Mutating a minibinder against an FCP1 homology domain

The target was an FCP1 homology domain-containing protein from a Candidatus Kaiserbacteria bacterium, possibly just one domain of it. All structures here were computed, and every effect on binding came from calculation rather than experiment.

Target sequence: MKYILDFDRTLLDTKTCYEFIDKDRIGGFATIPEVWEKYNSRDFLYEDVLSWLNTKDIKDLFILTASTPRYGSQASDYQKAKLQSGKFDELVNEIIFMEGLKGNSVAETVQQFSPDETVVFVDDKIEQCLSVKSACPNVFCCLMVRDSSARPEAEPLKDVFIVHSLKEVDAIIEAL

Starting binder, 80 residues: MSEEEKKKKRKEIMERLEKLAEEVQKKVEKAKEEDDEEAAEKLEKLLKIVYLIMGMYSEDNIDSEEAEEAMEEVEEILNQ

Predicted complex (target, then binder):
């Protein structure tokens, strides 16, 4: 089984991370991407992430994260430094940096897998889940809702599972 | 918030960010014309921050509230 995982707000508690960094003003926006020389993104993961990743074969784990070059290199350099600070290249098989909607990128990624392989895509953005489902109807899409106070969409989408943790991803897939 | 409202909000924030980038760029140019290297360097760093916010927001790496807070901080620094 292969897992294609978003990073921000799926694995990384990005809101808490940025509130911490900005609050202290250490590195701030003035030392872009150099802030990640002082901070380690692994320290800001949701509590379930490291234990869950350790239950999987590293060859089955992929991070797929978006950053645009449209406004210069600052955002892409920041994203790379963020991932590198946590040494996520040691925790997953591949980190894929791309821009925009993930449907085509997932389609390309799954081509390297056996046709019989079960593939799970996890992202906190509904538009990404819909993009992947459109391009790859056989991929199981999970919408990650990390904010326990947030209500899910008014109705579950037909082909998208709503999960609140990585353990719930396993429960959904096991129940299939 | 409806999908139409979300799209409108994103457009408004991106337009505000673009205006802020233009404002900072003009101040960089003015500082250089006045041979104020210290001010020009600070303003160039601030411009890179605006471009970072634009990049992160356009990819939904930060949300609208986070983008607005960051813009307000840049504006405060700009007006010091």
């Amino acid at each position: 089984m292969k897992y294609i995982l978003d990073f921000d707000r799926t694995l990384l508690d990005t809101k808490t991370c940025y509130e911490f960094i900005d609050k202290d003003r250490i590195g701030g926006f003035a030392t872009i991407p150099e802030v990640w020389e002082k901070y380690n993104s692994r320290d800001f993961l949701y509590e379930d992430v490291l234990s869950w990743l350790n239950t999987k074969d590293i060859k089955d784990l992929f991070i797929l994260t978006a950053s645009t070059p449209r406004y210069g290199s600052q955002a892409s350099d920041y994203q790379k430094a963020k991932l590198q600070s946590g040494k996520f290249d040691e925790l997953v098989n591949e980190i894929i940096f791309m821009e925009g909607l993930k449907g085509n990128s997932v389609a390309e990624t799954v081509q390297q897998f056996s046709p019989d392989e079960t593939v799970v895509f996890v992202d906190d953005k509904i538009e990404q889940c819909l993009s992947v489902k459109s391009a790859c109807p056989n991929v199981f899409c999970c919408l990650m809702v990390r904010d326990s106070s947030a209500r899910p969409e008014a109705e579950p989408l037909k082909d998208v599972f709503i999960v609140h943790s990585l353990k719930e991803v396993d429960a959904i897939i096991e129940a299939l | 918030m409806s999908e139409e409202e979300k799209k409108k909000k994103r457009k408004e924030i991106m337009e505000r960010l673009e205006k802020l980038a233009e404002e900072v760029q003009k101040k960089v140019e003015k500082a250089k014309e006045e041979d104020d290297e210290e001010a020009a360097e600070k303003l160039e760093k601030l411009l890179k921050i605006v471009y970072l916010i634009m990049g992160m927001y356009s990819e939904d790496n930060i949300d609208s509230e986070e983008a607005e807070e960051a813009m307000e901080e840049v504006e405060e620094i700009l007006n010091q």

The binder began with three helices. Its second lay across the target's F29, I32, Y71, A75 and Y78 and ended with E59 beside target residues 66 to 68. The following loop reached the target's R9, Y18 and K125, while the third helix met F29 and R25. Each mutant was built on the baseline, the best design so far, and compared with it. Mutations always refer to the binder.

1. Y57N + D60E. Y57, in the second helix, had no consistent target contact. D60, in the loop, hydrogen-bonded through its backbone to the target's R9 and lay against K125, near the like-charged E127. The mutant was predicted to bind more tightly and became the baseline. N57 made no steady contact either. E60 kept R9 and K125 without the close approach to E127, and binder D63 gained a salt bridge to R9. Better charge placement may have helped, though neither mutation was tested alone.

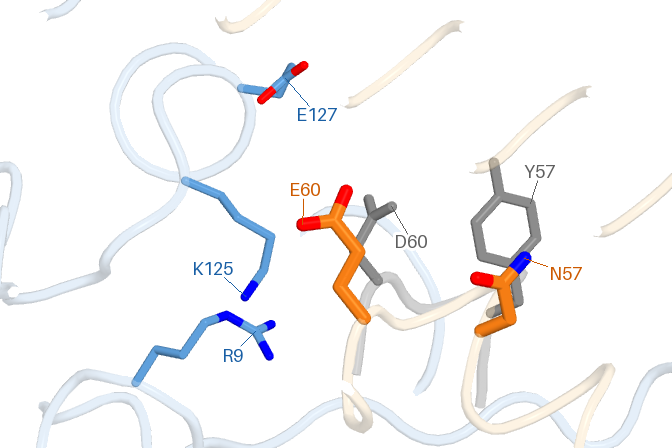
D60E and Y57N with target R9, K125 and E127; old side chains are gray, new ones orange and target residues blue. Here and below, any dashes link polar atoms that lie close in one sampled model; a bond that most other predictions lack is treated as absent in the text.

2. E4N + I62N. E4, in the first helix, had no regular partner, whereas loop residue I62 rested on the target's Y18. Computed binding fell sharply, and the model could no longer place the binder reliably. Putting a polar amide where a hydrocarbon had covered an aromatic ring seemed the likelier cause.

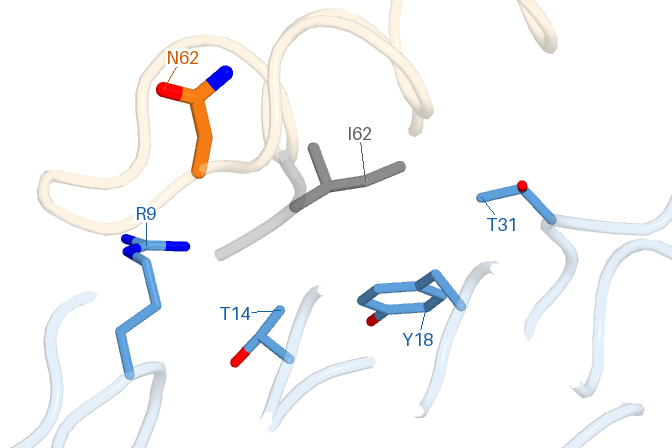
I62N overlaid on the baseline pose, with target R9, T14, Y18 and T31.

3. E3L + D63N. E3, in the first helix, made no lasting contact. In the loop, D63 formed a salt bridge with the target's R9 and touched K15. The pair came out far behind in the prediction, with no dependable binding arrangement. Asparagine has roughly aspartate's shape without its charge, so a lost attraction to those basic residues was a plausible explanation.

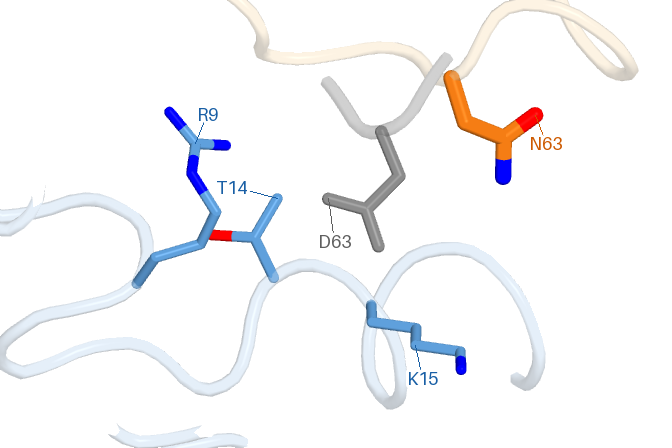
D63N with target R9, T14 and K15.

4. N61S. This loop asparagine touched the target's D8 and hydrogen-bonded to Q79 and the backbone of A66, while its own backbone bonded to K82. The modelled interaction became much weaker, leaving the binder's position uncertain. Serine is also polar, but was probably too short to span the same partners. Here one mutation alone accounted for the loss.

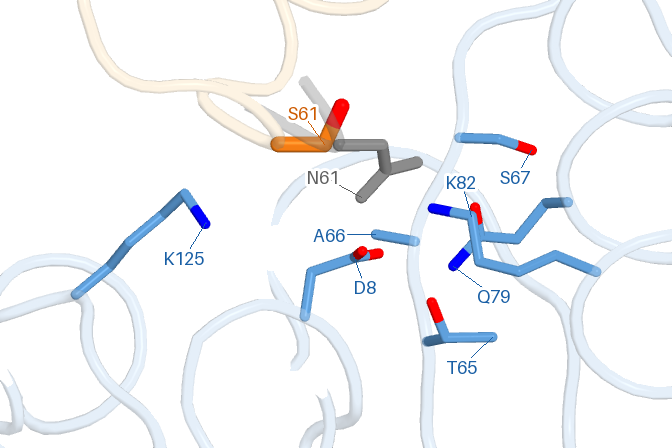
N61S among target D8, A66, Q79, K82 and K125.

5. L52E + D63M. L52, in the second helix, nestled among the target's I32, P33, Q74, A75 and Y78, and D63 paired with R9 beside K15. This mutant was predicted to bind far more weakly, and no trustworthy complex emerged. Either change could have been responsible: one put a charge into a largely nonpolar patch, and the other removed a charge from a basic one.

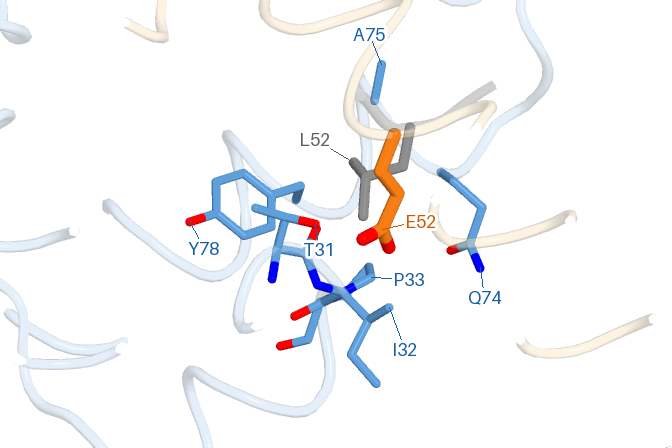
L52E with target I32, P33, Q74, A75 and Y78.

6. E59W + E60W. E59 lay along the target's A66, S67 and T68, hydrogen-bonding to the backbones of T68 and G100. E60 contacted R9 and K125. Computed binding dropped steeply, and the docking became unreliable. Adjacent tryptophans may have crowded this polar region, and W59 could not have accepted backbone hydrogen bonds as a carboxylate does.

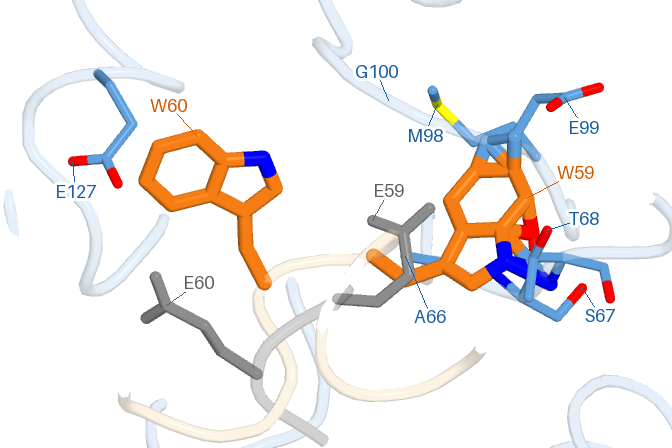
E59W and E60W with target A66, S67, T68, G100 and E127.

7. M56L + E73D. M56, in the second helix, touched the target's Y18, T31 and Y78. E73, in the third, met F29 and formed a salt bridge with R25, but sat near the acidic D22. The modelled interaction got stronger, and both mutations were carried forward. L56 settled against A75 and Y78, while D73 kept R25 and F29 and was no longer close to D22. Binder E65 also gained a salt bridge to the target's K15. A snugger hydrophobic fit, less repulsion or both could have contributed.

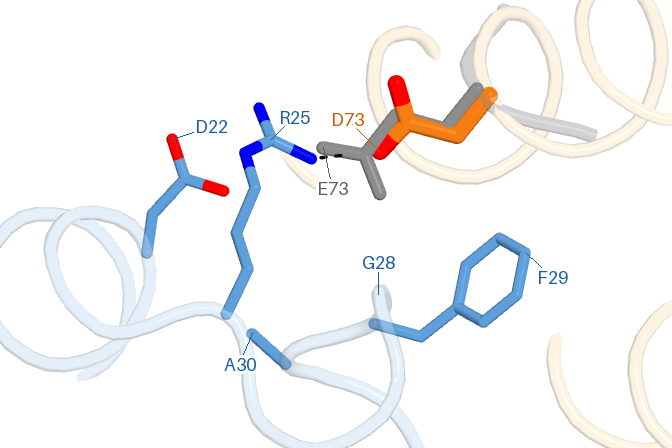
E73D with target D22, R25, F29 and A30.

8. L52Y. In the new baseline, L52 sat against the target's Q74, A75 and Y78. Tyrosine came out far behind in the prediction, without a credible placement of the binder. Together with the glutamate tried earlier, this suggested a site suited to a compact nonpolar side chain, with little tolerance for a large ring or a polar tip.

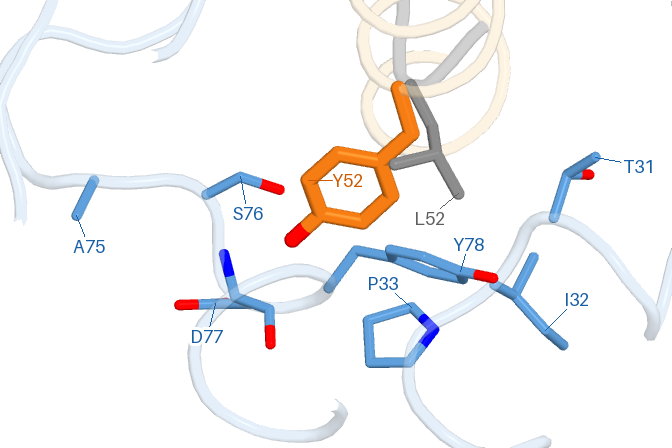
L52Y with target I32, P33, A75 and Y78.

9. E4D. By this point the backbone of E4 hydrogen-bonded to the target's E153. Computed binding was essentially unchanged, so the baseline stayed. D4 had no persistent contact, and the bridge from binder E65 to target K15 also disappeared. Both interactions therefore appeared to be peripheral.

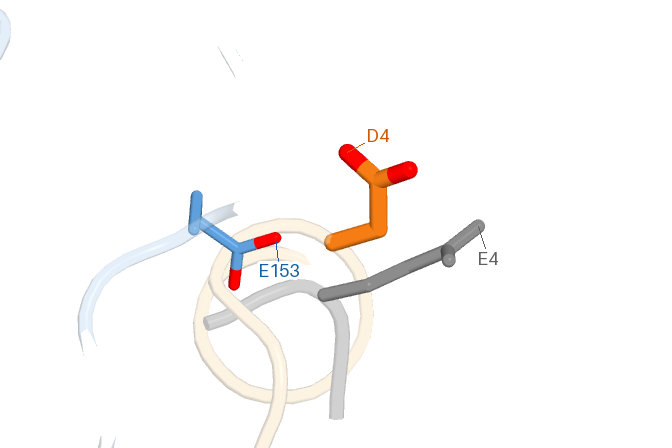
E4D with target E153.

10. E3L + D63E. E3 now touched the target's E153 and bonded to it through the backbone, while D63 still paired with R9 and contacted K15. The mutant was predicted to bind more tightly and took over as the baseline. L3 only grazed the target's I126. E63 preserved the R9 salt bridge and reached T14 as well as K15, so its extra length may have helped, although the credit could not be divided. Since L3 was acceptable here, D63N became the stronger suspect in mutant 3.

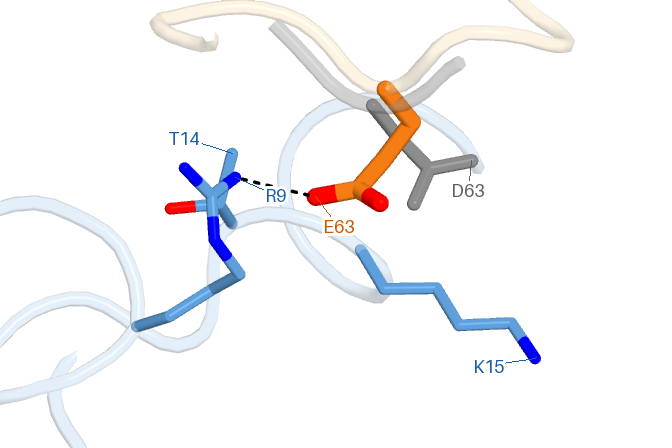
D63E with target R9, T14 and K15.

11. S58W + E60Q. S58, in the second helix, brushed the target's T68 and Y71. E60 made its backbone bond to R9 and lay near the like-charged E127. The pair came out level in the prediction and was not kept. W58 spread over the target's T68, R70 and Y71, and Q60 retained the R9 bond, touched K125 and hydrogen-bonded to E127. These attractive-looking contacts did not explain the lack of gain, but the result suggested that position 60 could do without a negative charge.

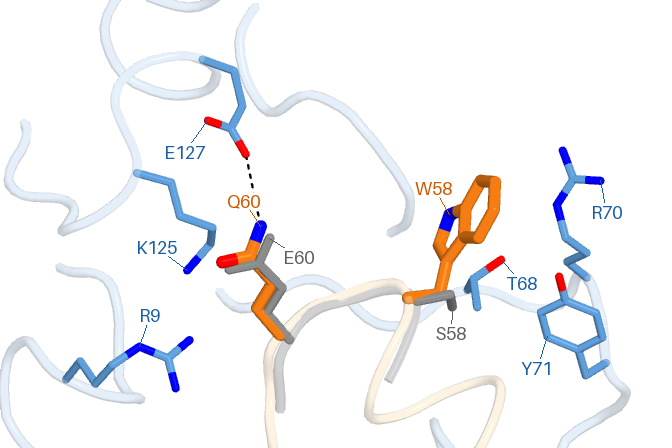
E60Q and S58W with target R9, T68, R70, Y71, K125 and E127.

12. E66I. E66, in the third helix, leaned on the target's Y18 with its charge close to D22. Computed binding went up, and isoleucine joined the baseline. I66 contacted both Y18 and D22, and binder I62 gained a backbone hydrogen bond to the target's R9. This single mutation probably worked by removing repulsion between acids while giving the tyrosine ring a hydrophobic neighbor.

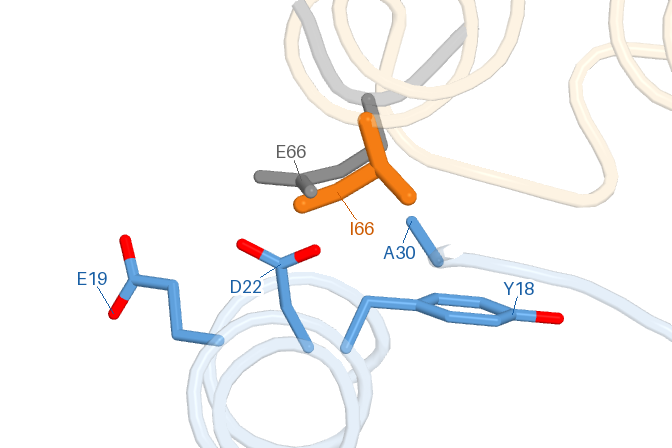
E66I with target Y18, E19, D22 and A30.

13. E60D + A70R. E60 contacted the target's R9 and K125, close to E127. A70, in the third helix, only skimmed A30 and T31. The modelled interaction got weaker, and the baseline stood. D60 formed a salt bridge with the target's R9 but approached the acidic D124. Similarly, R70 paired with the target's D22 and touched A30 and T31, but approached the basic R25. Each new bridge thus brought a repulsion that may have offset it. Binder N61 also lost its backbone bond to K82.

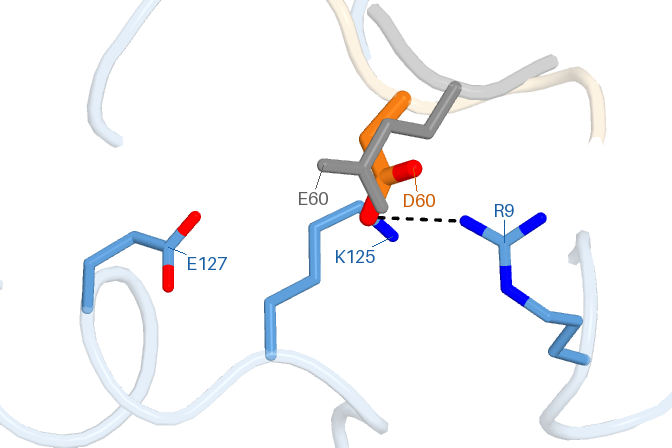
E60D with target R9, K125 and E127.

14. R10Y + L56G. R10, in the first helix, sat near the target's like-charged R9, and L56 lay against A75 and Y78. The mutant was predicted to bind much more weakly, with no well-defined complex. Glycine removes the hydrophobic side chain and tends to destabilize helices, which could have outweighed any relief of repulsion. Harm from Y10 could not be excluded.

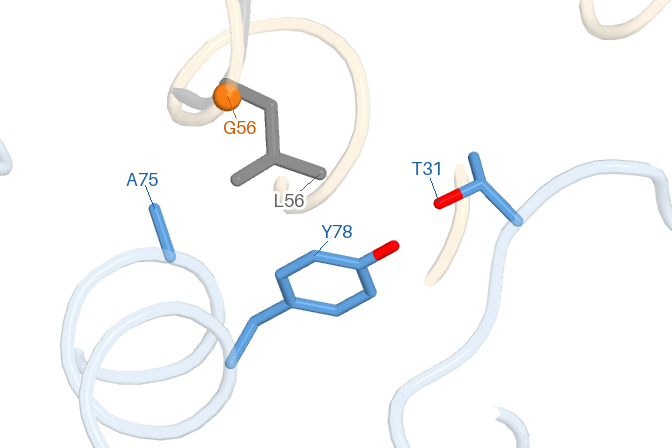
L56G overlaid on the baseline pose, with target T31, A75 and Y78.

15. L46F + A70V. L46, in the second helix, touched the target's F29, while A70 lay at the edge of A30 and T31. This pair came out behind in the prediction and was dropped. V70 reached F29, but F46 had no stable contact, and binder I62 lost its backbone bond to R9. The larger side chains may have disturbed the fit around F29 rather than improving it.

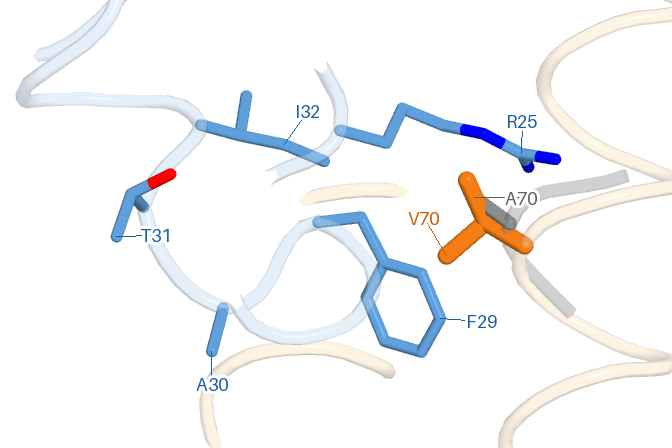
A70V with target R25, F29, A30 and T31.

16. E63D + I77V. E63 formed a salt bridge with the target's R9 and touched T14 and K15. I77, in the third helix, rested against F29. Computed binding went down, so neither mutation was retained. D63 kept R9 and K15 but lost T14, and V77 still met F29. Binder L56 also lost contact with A75, and I62 its bond to R9. The outcome fitted a preference for glutamate at 63, though the smaller valine may have shared the blame.

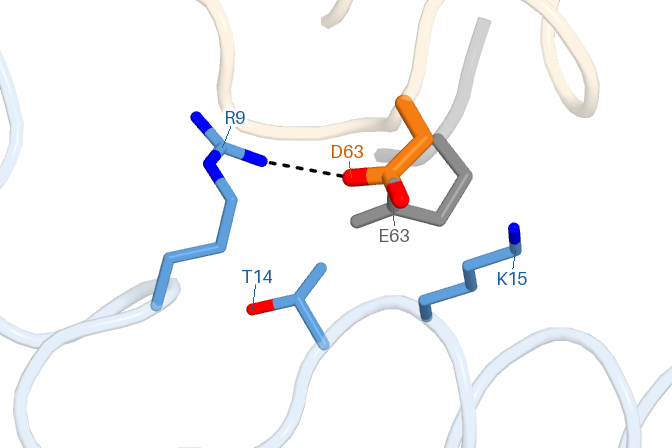
E63D with target R9, T14 and K15.

17. L56K + E60S. L56 contacted the target's A75 and Y78, and E60 adjoined R9, K125 and E127. The modelled interaction became far weaker, and the binder's location was left in doubt. Lysine introduced a charge where methionine and leucine had served, a likely penalty, while serine may have been too short to reach K125. Their effects were not separated.

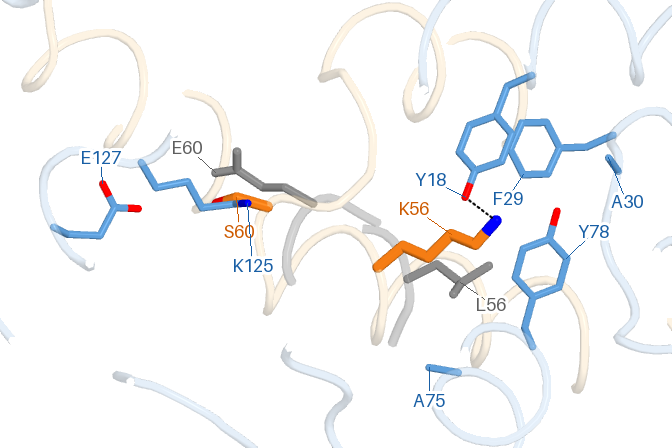
L56K and E60S with target Y18, A75, Y78, K125 and E127.

The best design overall was mutant 12, carrying E3L + M56L + Y57N + D60E + D63E + E66I + E73D. It was predicted to bind far more tightly than the starting design, with a confidently modelled interface.

Final binder: MSLEEKKKKRKEIMERLEKLAEEVQKKVEKAKEEDDEEAAEKLEKLLKIVYLIMGLNSEENIESEIAEEAMEDVEEILNQ

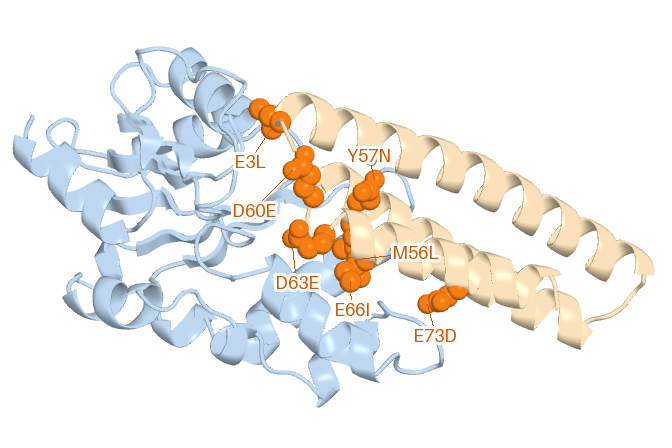
The final complex, with the target pale blue, the binder pale orange and side chains that differ from the start as orange spheres.

Against this target, the predictions favored medium-sized aliphatic side chains beside its aromatic residues. Binder L52 and L56 lay against the target's Y78, I62 and I66 against Y18, and L46, I49, V74 and I77 around F29. They also favored a precisely fitted polar stretch: binder E59 bonding to the target's G100 backbone, N61 reaching the A66 backbone and Q79, and an acid at 63, preferably glutamate, pairing with R9. Position 60 bonded through its backbone and accommodated aspartate, glutamate or glutamine, with glutamate in the best design. An aspartate at binder position 73 suited the target's R25.

The clearest things to avoid, because they were tested singly, were tyrosine at binder position 52, serine at 61 and glutamate at 66, beside the target's D22. Paired mutations argued less directly against charge at 52 or 56, glycine at 56, tryptophans at 59 and 60, a polar residue at 62, a neutral one at 63, and extra bulk at 46 and 70. The predictions favored matching size and charge to each site, and added contacts did not always bring a gain.